# Nanobody substitutions at a helix and strand surface of a DUF721 protein

A surface that mixes nonpolar patches with charged side chains poses a double problem: a binder must cover the former without burying the latter unpaired. The site considered here, on a DUF721 domain-containing protein from Candidatus Yanofskybacteria, adds a strand whose backbone offers hydrogen bonds. All structures and outcomes below are computed, and no affinity has been measured.

Target sequence: MFKSIGIITEKRKNFFKNRITKDNSVKDAMEEFLNIFFIKEKKLFKNKITVVISGNNLIISAPNKIVANEMAMRIGELTMIFKKKNLLFDRVIIK

Starting nanobody (VHH) sequence: QVQLQESGGGLVQAGGSLRLSCAASGSVSSIVTMGWYRQAPGKEREFVAGIDRGGDKDYADSVKGRFTISRDNDTVYLQMNSLKPEDTAVYYCAANVLRRGETFELIRYWGQGTQVTVSS

This is the structural model for those sequences.
Amino acid sequence: MFKSIGIITEKRKNFFKNRITKDNSVKDAMEEFLNIFFIKEKKLFKNKITVVISGNNLIISAPNKIVANEMAMRIGELTMIFKKKNLLFDRVIIK
Amino acid sequence: QVQLQESGGGLVQAGGSLRLSCAASGSVSSIVTMGWYRQAPGKEREFVAGIDRGGDKDYADSVKGRFTISRDNDTVYLQMNSLKPEDTAVYYCAANVLRRGETFELIRYWGQGTQVTVSS
């Protein structure tokens, strides 16, 4: 694992246990996805890709539109990785 | 927008079979995958089976060999054989829609759910 994928935490009283588990599962899923499709570019991209969980939405910020498009073209594989980890989102945004 | 209408749930004895249907309408050309999830009381919603536009299928380990997903146009079916009490849940149809604009958005739409109850 290189520089971490950023995850913004909500402040509030919490349900920390469930949230921490979900955050870790998302980090694992993104790492797996990047290892499969971006292995040679991984060093350049991992420090510049951020992932935000907001309610049931996942927001992935890519370093540029080209990388965003490459991730979007492989959204099926990312979804499959999410299924394996039982991660459910109503909306996944790649920007 | 996509609307999903489920049918086919009910009460069945262990070892029995049920066939669920999910008809999609609306902006169906934008659907990249369809599938089924289920949620038992007190548990999180979990993936059951999915099918993409190319016909590739995927199953949760707990249902492999017993459940079969299929697609006819914009309708997806789940054939459930050798049902167990552990399969008791509300089954939800889901469709993933990819929207391309200023950003790339994968939006999941859900049906209303259909109850499947498997008695011992």

Numbering is sequential along each chain and follows no antibody convention. In the starting model, CDR3 runs along the target strand, with backbone hydrogen bonds from binder F104, L106 and R108 to target I94, V92 and D90, respectively. Framework residues cover target L88 and helical K83. Each variant carries one substitution in the parent sequence, meaning the best design up to that point.

## The target strand and the neighboring helix

In comparison to the parent sequence, the binder carrying I107T shows essentially no change in predicted affinity. In CDR3, isoleucine packs against target R91, whereas threonine only grazes D90 and R91. The smaller, more polar side chain appears tolerable here, but the starting design remains the parent.

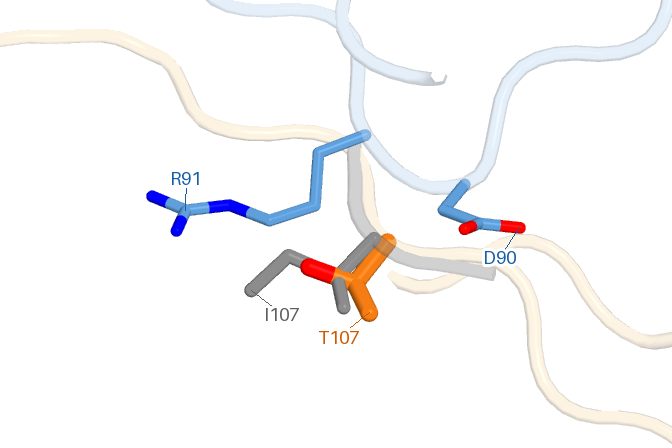
Binder substitution I107T near target D90 and R91, with the old side chain in gray, the new one in orange and target residues in blue. In every panel, a dashed line is a polar contact in that particular model; the text follows the consensus of the predictions, so the two can differ.

For D52L, predicted binding improves. The CDR2 aspartate makes no persistent target contact, while leucine lies against helical G76, E77 and M80 of the target. Glycine leaves room on the helix surface and methionine offers a nonpolar partner, which probably suits leucine better than a carboxylate near E77. Binder V32, T33 and D58 also gain contacts, although some packing is lost near the target strand and L88. This variant becomes the parent.

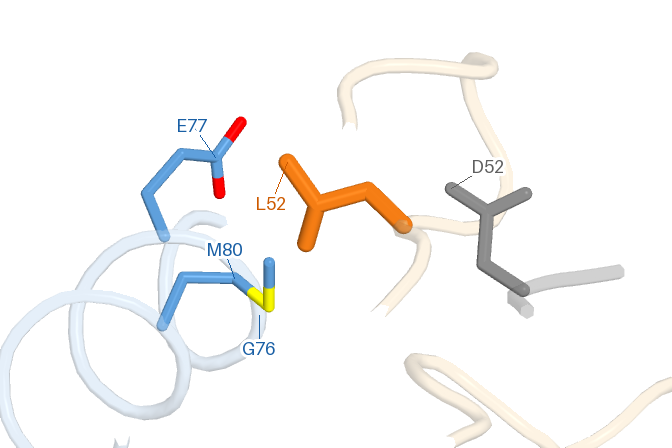
D52L with target G76, E77 and M80.

In the E105G variant, the modelled interaction is greatly weakened. The CDR3 glutamate forms a salt bridge with target R91; with glycine, no reliable binding arrangement emerges. The substitution removes a polar partner for the arginine and probably loosens the segment that pairs with the target strand.

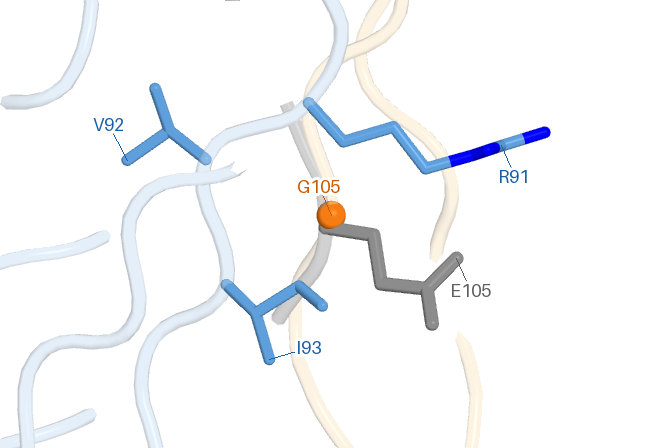
E105G with target R91, V92 and I93.

Compared with the parent, the binder carrying V32F shows a predicted loss of affinity. Valine in CDR1 rests on target I75, whereas phenylalanine meets G76. Binder T33 and L52 both lose contact with that glycine, and L52 also leaves target E77. The ring may crowd its neighbors off the helix, a cost apparently not offset by a new salt bridge between binder D58 and target K83.

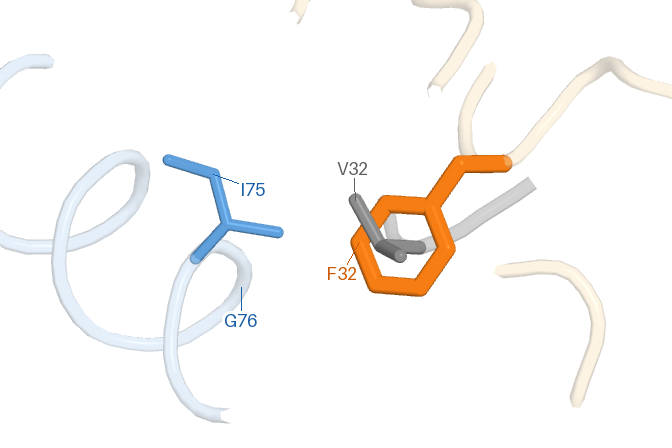
V32F with target I75 and G76.

With E105Y, predicted binding deteriorates sharply. The salt bridge to target R91 is given up, and the complex cannot be modelled with confidence. Since a large side chain fares as poorly as none, filling space seems insufficient; the rigid ring may be unable to present its polar group to the arginine.

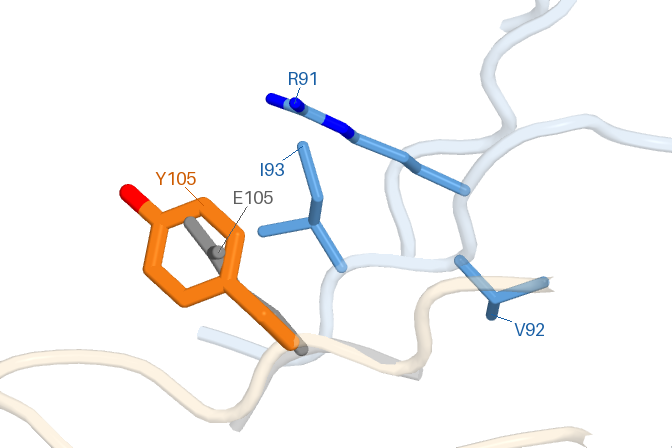
E105Y with target R91, V92 and I93.

## The helical face and the CDR3 contacts beside it

In the L52T variant, the interaction is predicted to be much weaker. Leucine spans target G76, E77 and M80, but threonine yields no dependable docking. Being shorter, polar and branched next to the backbone, it is probably a poor cover for this patch.

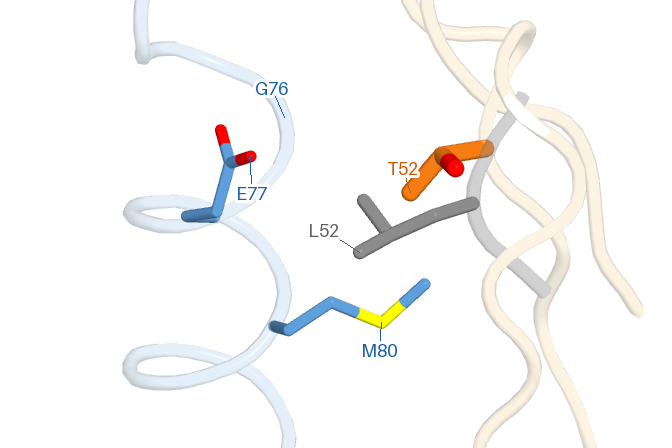
L52T with target G76, E77 and M80.

The binder carrying I51V shows about the same predicted affinity as the parent. This CDR2 isoleucine only brushes target M80, and valine has no lasting contact. The position appears peripheral, and the substitution is not retained.

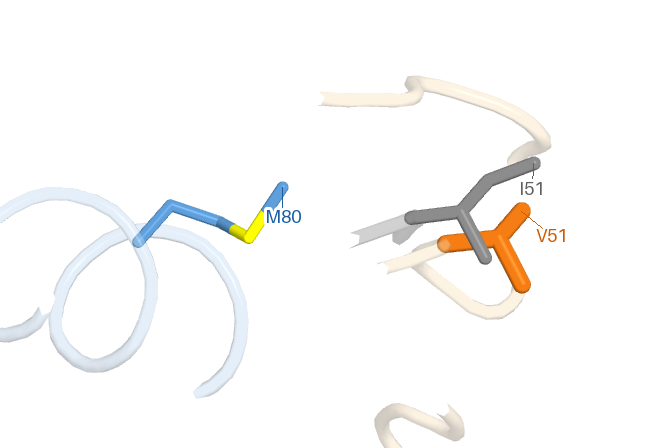
I51V with target M80.

For L98D, computed binding falls steeply. The CDR3 leucine sits against target I75, and the aspartate variant has no convincing bound arrangement. A carboxylate is costly to strip of water and would find no compensating partner in isoleucine, which may contribute along with the loss of leucine's reach.

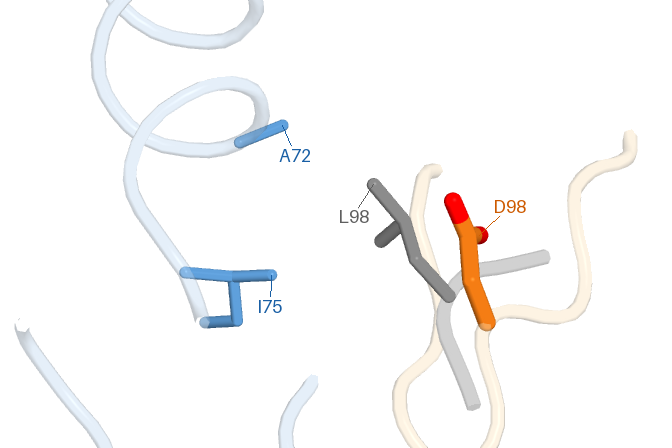
L98D with target A72 and I75.

In the F104Y variant, the predicted interaction is strengthened. Both CDR3 rings lie on target A68, N69 and A72, and both residues keep the backbone hydrogen bond to I94, although tyrosine no longer packs against that residue. Its hydroxyl permits a new hydrogen bond to target N69, a plausible source of the gain. Binder N96 also acquires a hydrogen bond to target K83. The parent now carries D52L/F104Y.

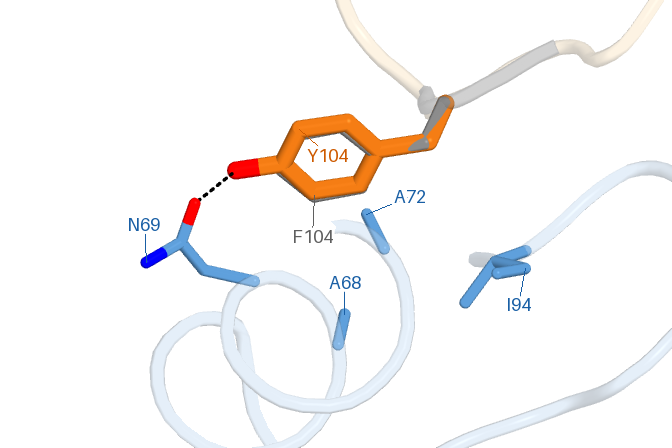
F104Y with target A68, N69, A72 and I94.

Relative to this parent, the binder carrying G50R shows a large predicted loss of affinity. The CDR2 glycine lies just within reach of target M80. Arginine packs on G76 and M80 and hydrogen bonds to T79 and the G76 backbone, but it brings positive charge close to target K83. Binder V32 and T33 lose their helix contacts, including a hydrogen bond from T33 to K83. Repulsion and crowding probably outweigh the added contacts.

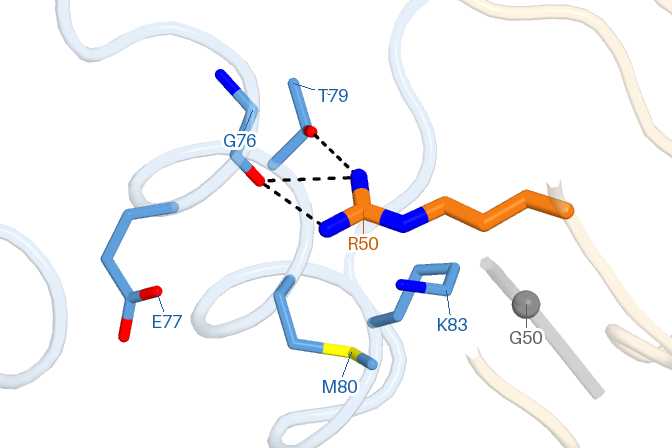
G50R with target G76, E77, T79, M80 and K83.

With R99D, predicted binding declines. The CDR3 arginine lies near the like charge of target R91, so a reversal might seem helpful, yet aspartate forms no stable contact with the target. The contacts do not explain the loss.

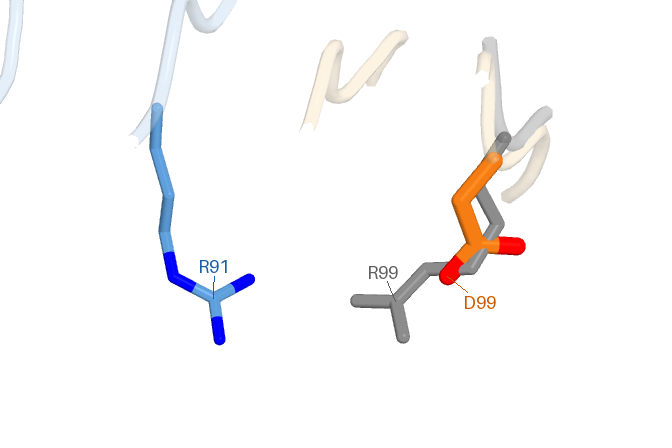
R99D with target R91.

In the L52V variant, the modelled interaction is greatly weakened. Valine still touches target G76 and M80 but no longer reaches E77, and binder N96 loses its hydrogen bond to target K83. Together with the threonine result, this suggests that leucine's length and branching pattern matter, and that nonpolar character alone is not enough.

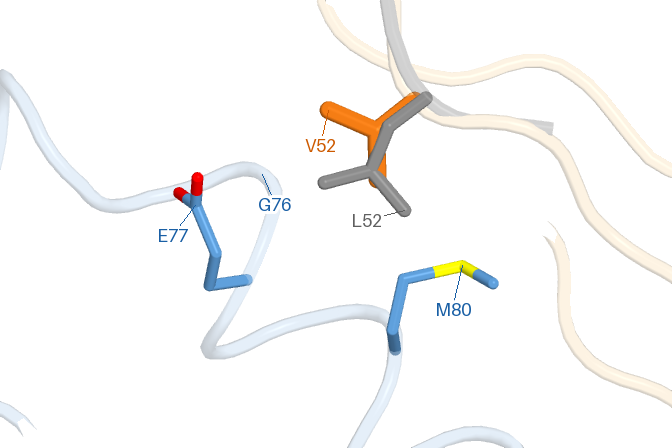
L52V with target G76, E77 and M80.

## CDR3 along the strand, and residues facing the helix

The binder carrying E105Q shows no appreciable change in predicted affinity. Glutamine replaces the salt bridge to target R91 with a hydrogen bond and also packs on I93. Set against glycine and tyrosine, this implies that a flexible polar side chain of glutamate's length matters more than the charge itself. The parent keeps glutamate.

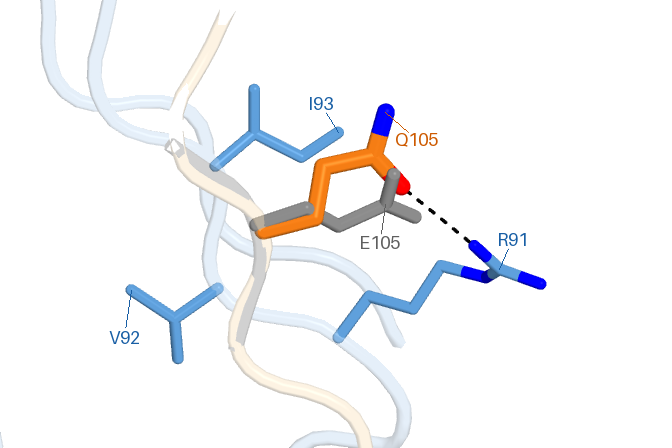
E105Q with target R91, V92 and I93.

For L98V, predicted binding deteriorates severely. Leucine contacts target I75, whereas valine, like aspartate, gives no trustworthy model of the complex. Because valine is also nonpolar, the position seems to require leucine's reach or shape.

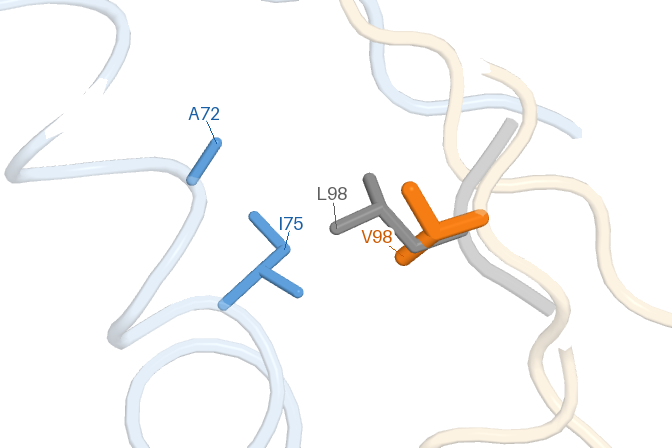
L98V with target A72 and I75.

In the L106P variant, the interaction is predicted to be far weaker. The CDR3 leucine packs against target I75, T79 and V92 while its backbone hydrogen bonds to that of V92. With proline, the binding arrangement becomes uncertain. Proline lacks an amide hydrogen and restricts the backbone, so it probably disrupts strand pairing as well as packing.

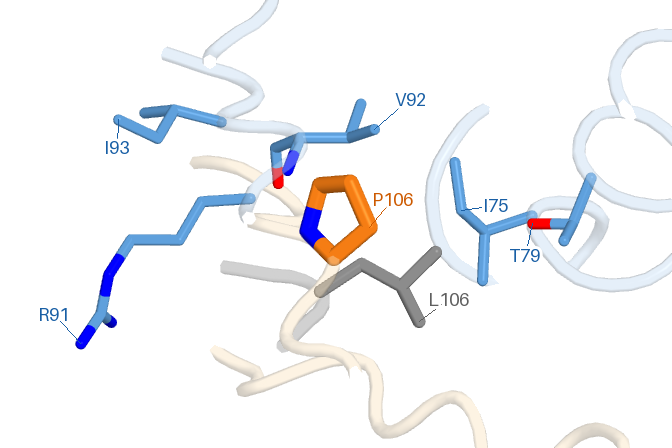
L106P, laid onto the parent's pose, with target I75, T79, R91, V92 and I93.

Compared with the parent, the binder carrying K57I shows reduced predicted affinity. The CDR2 lysine is in marginal contact with target M80, and isoleucine has no consistent target partner. The hydrogen bond from binder N96 to target K83 disappears, but it also does so in the neutral E105Q variant, so the cause remains unclear.

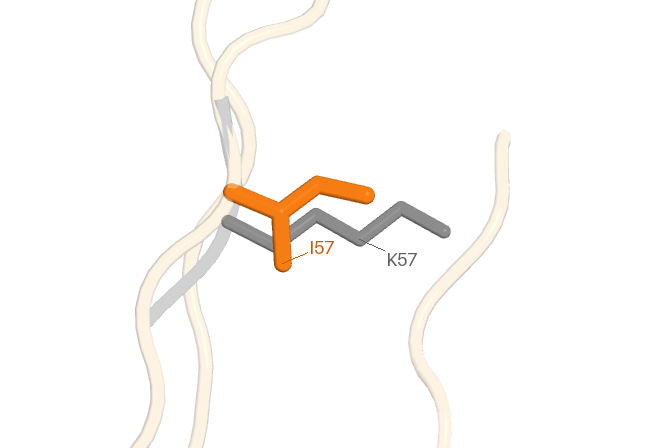
K57I, with no target residue close enough to be drawn.

With I107V, computed binding worsens. Both side chains pack against target R91, and binder N96 again loses its bond to target K83. The contacts do not show why valine is penalized when the similarly sized threonine was tolerated, albeit in an earlier parent.

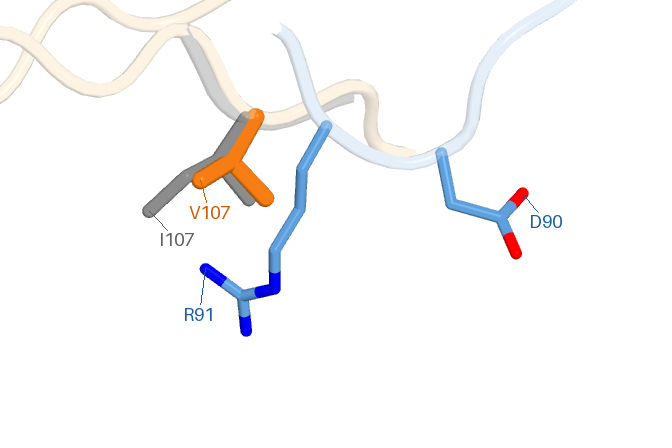
I107V with target D90 and R91.

In the N96E variant, the predicted interaction is greatly strengthened. The CDR3 asparagine hydrogen bonds to target K83, whereas glutamate forms a salt bridge with it and a hydrogen bond to target T79. Extra length and negative charge probably allow it to engage both residues, which lie a helical turn apart. Binder F47 and D58 gain packing on target M80, while V32, L106 and I107 give up some contacts. This variant becomes the parent.

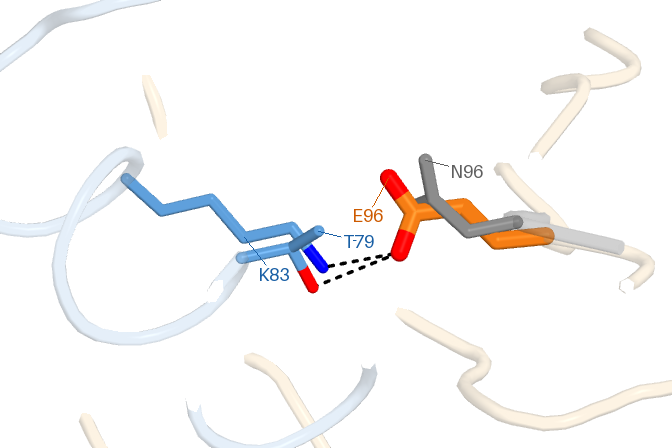
N96E with target T79 and K83.

The binder carrying T103N shows about the same predicted affinity as the parent. At this CDR3 position, threonine and asparagine both lie against target I93 and K95, suggesting that either small polar residue serves. Threonine is retained.

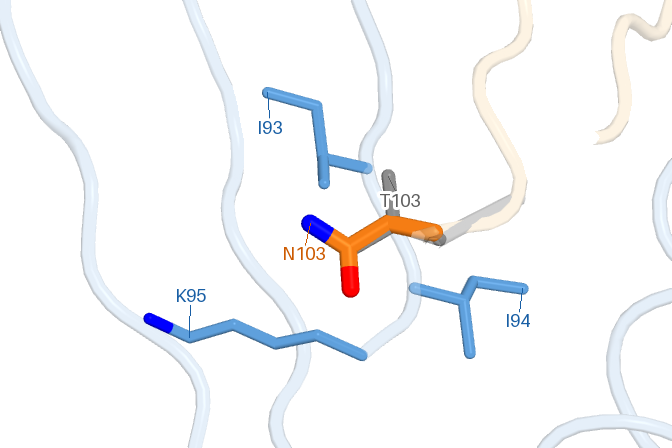
T103N with target I93, I94 and K95.

## The assembled interface

The best design carries D52L/N96E/F104Y. It is predicted to bind far better than the starting nanobody, and its interface is modelled with confidence.

Final sequence: QVQLQESGGGLVQAGGSLRLSCAASGSVSSIVTMGWYRQAPGKEREFVAGILRGGDKDYADSVKGRFTISRDNDTVYLQMNSLKPEDTAVYYCAAEVLRRGETYELIRYWGQGTQVTVSS

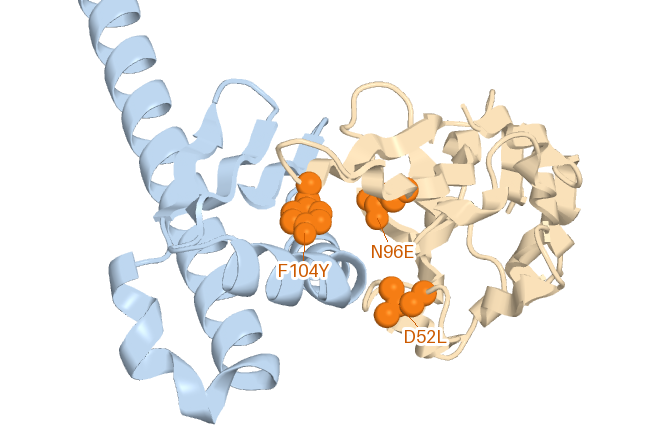
The final complex, with the target in pale blue, the binder in pale orange and side chains that differ from the start as orange spheres.

The predictions favor a CDR3 that pairs with the target strand through the backbones of binder positions 104 and 106. Position 104 does better with tyrosine than phenylalanine, its ring covering target A68 and A72 and its hydroxyl meeting N69. Position 105 favors glutamate or glutamine facing target R91, and position 106 favors leucine over proline.

On the helical face, the models favor leucine at binder position 52, over target G76, E77 and M80, and at position 98, against target I75. They favor glutamate at position 96 to engage target T79 and K83. Binder positions 51 and 103 tolerate the conservative changes tested, whereas K57, R99 and I107 are best left alone, for reasons the contacts do not reveal.

The predictions disfavor shortening the leucines at 52 and 98, placing glycine or tyrosine at 105, introducing a bulky ring at 32, and putting arginine at 50, close to target K83.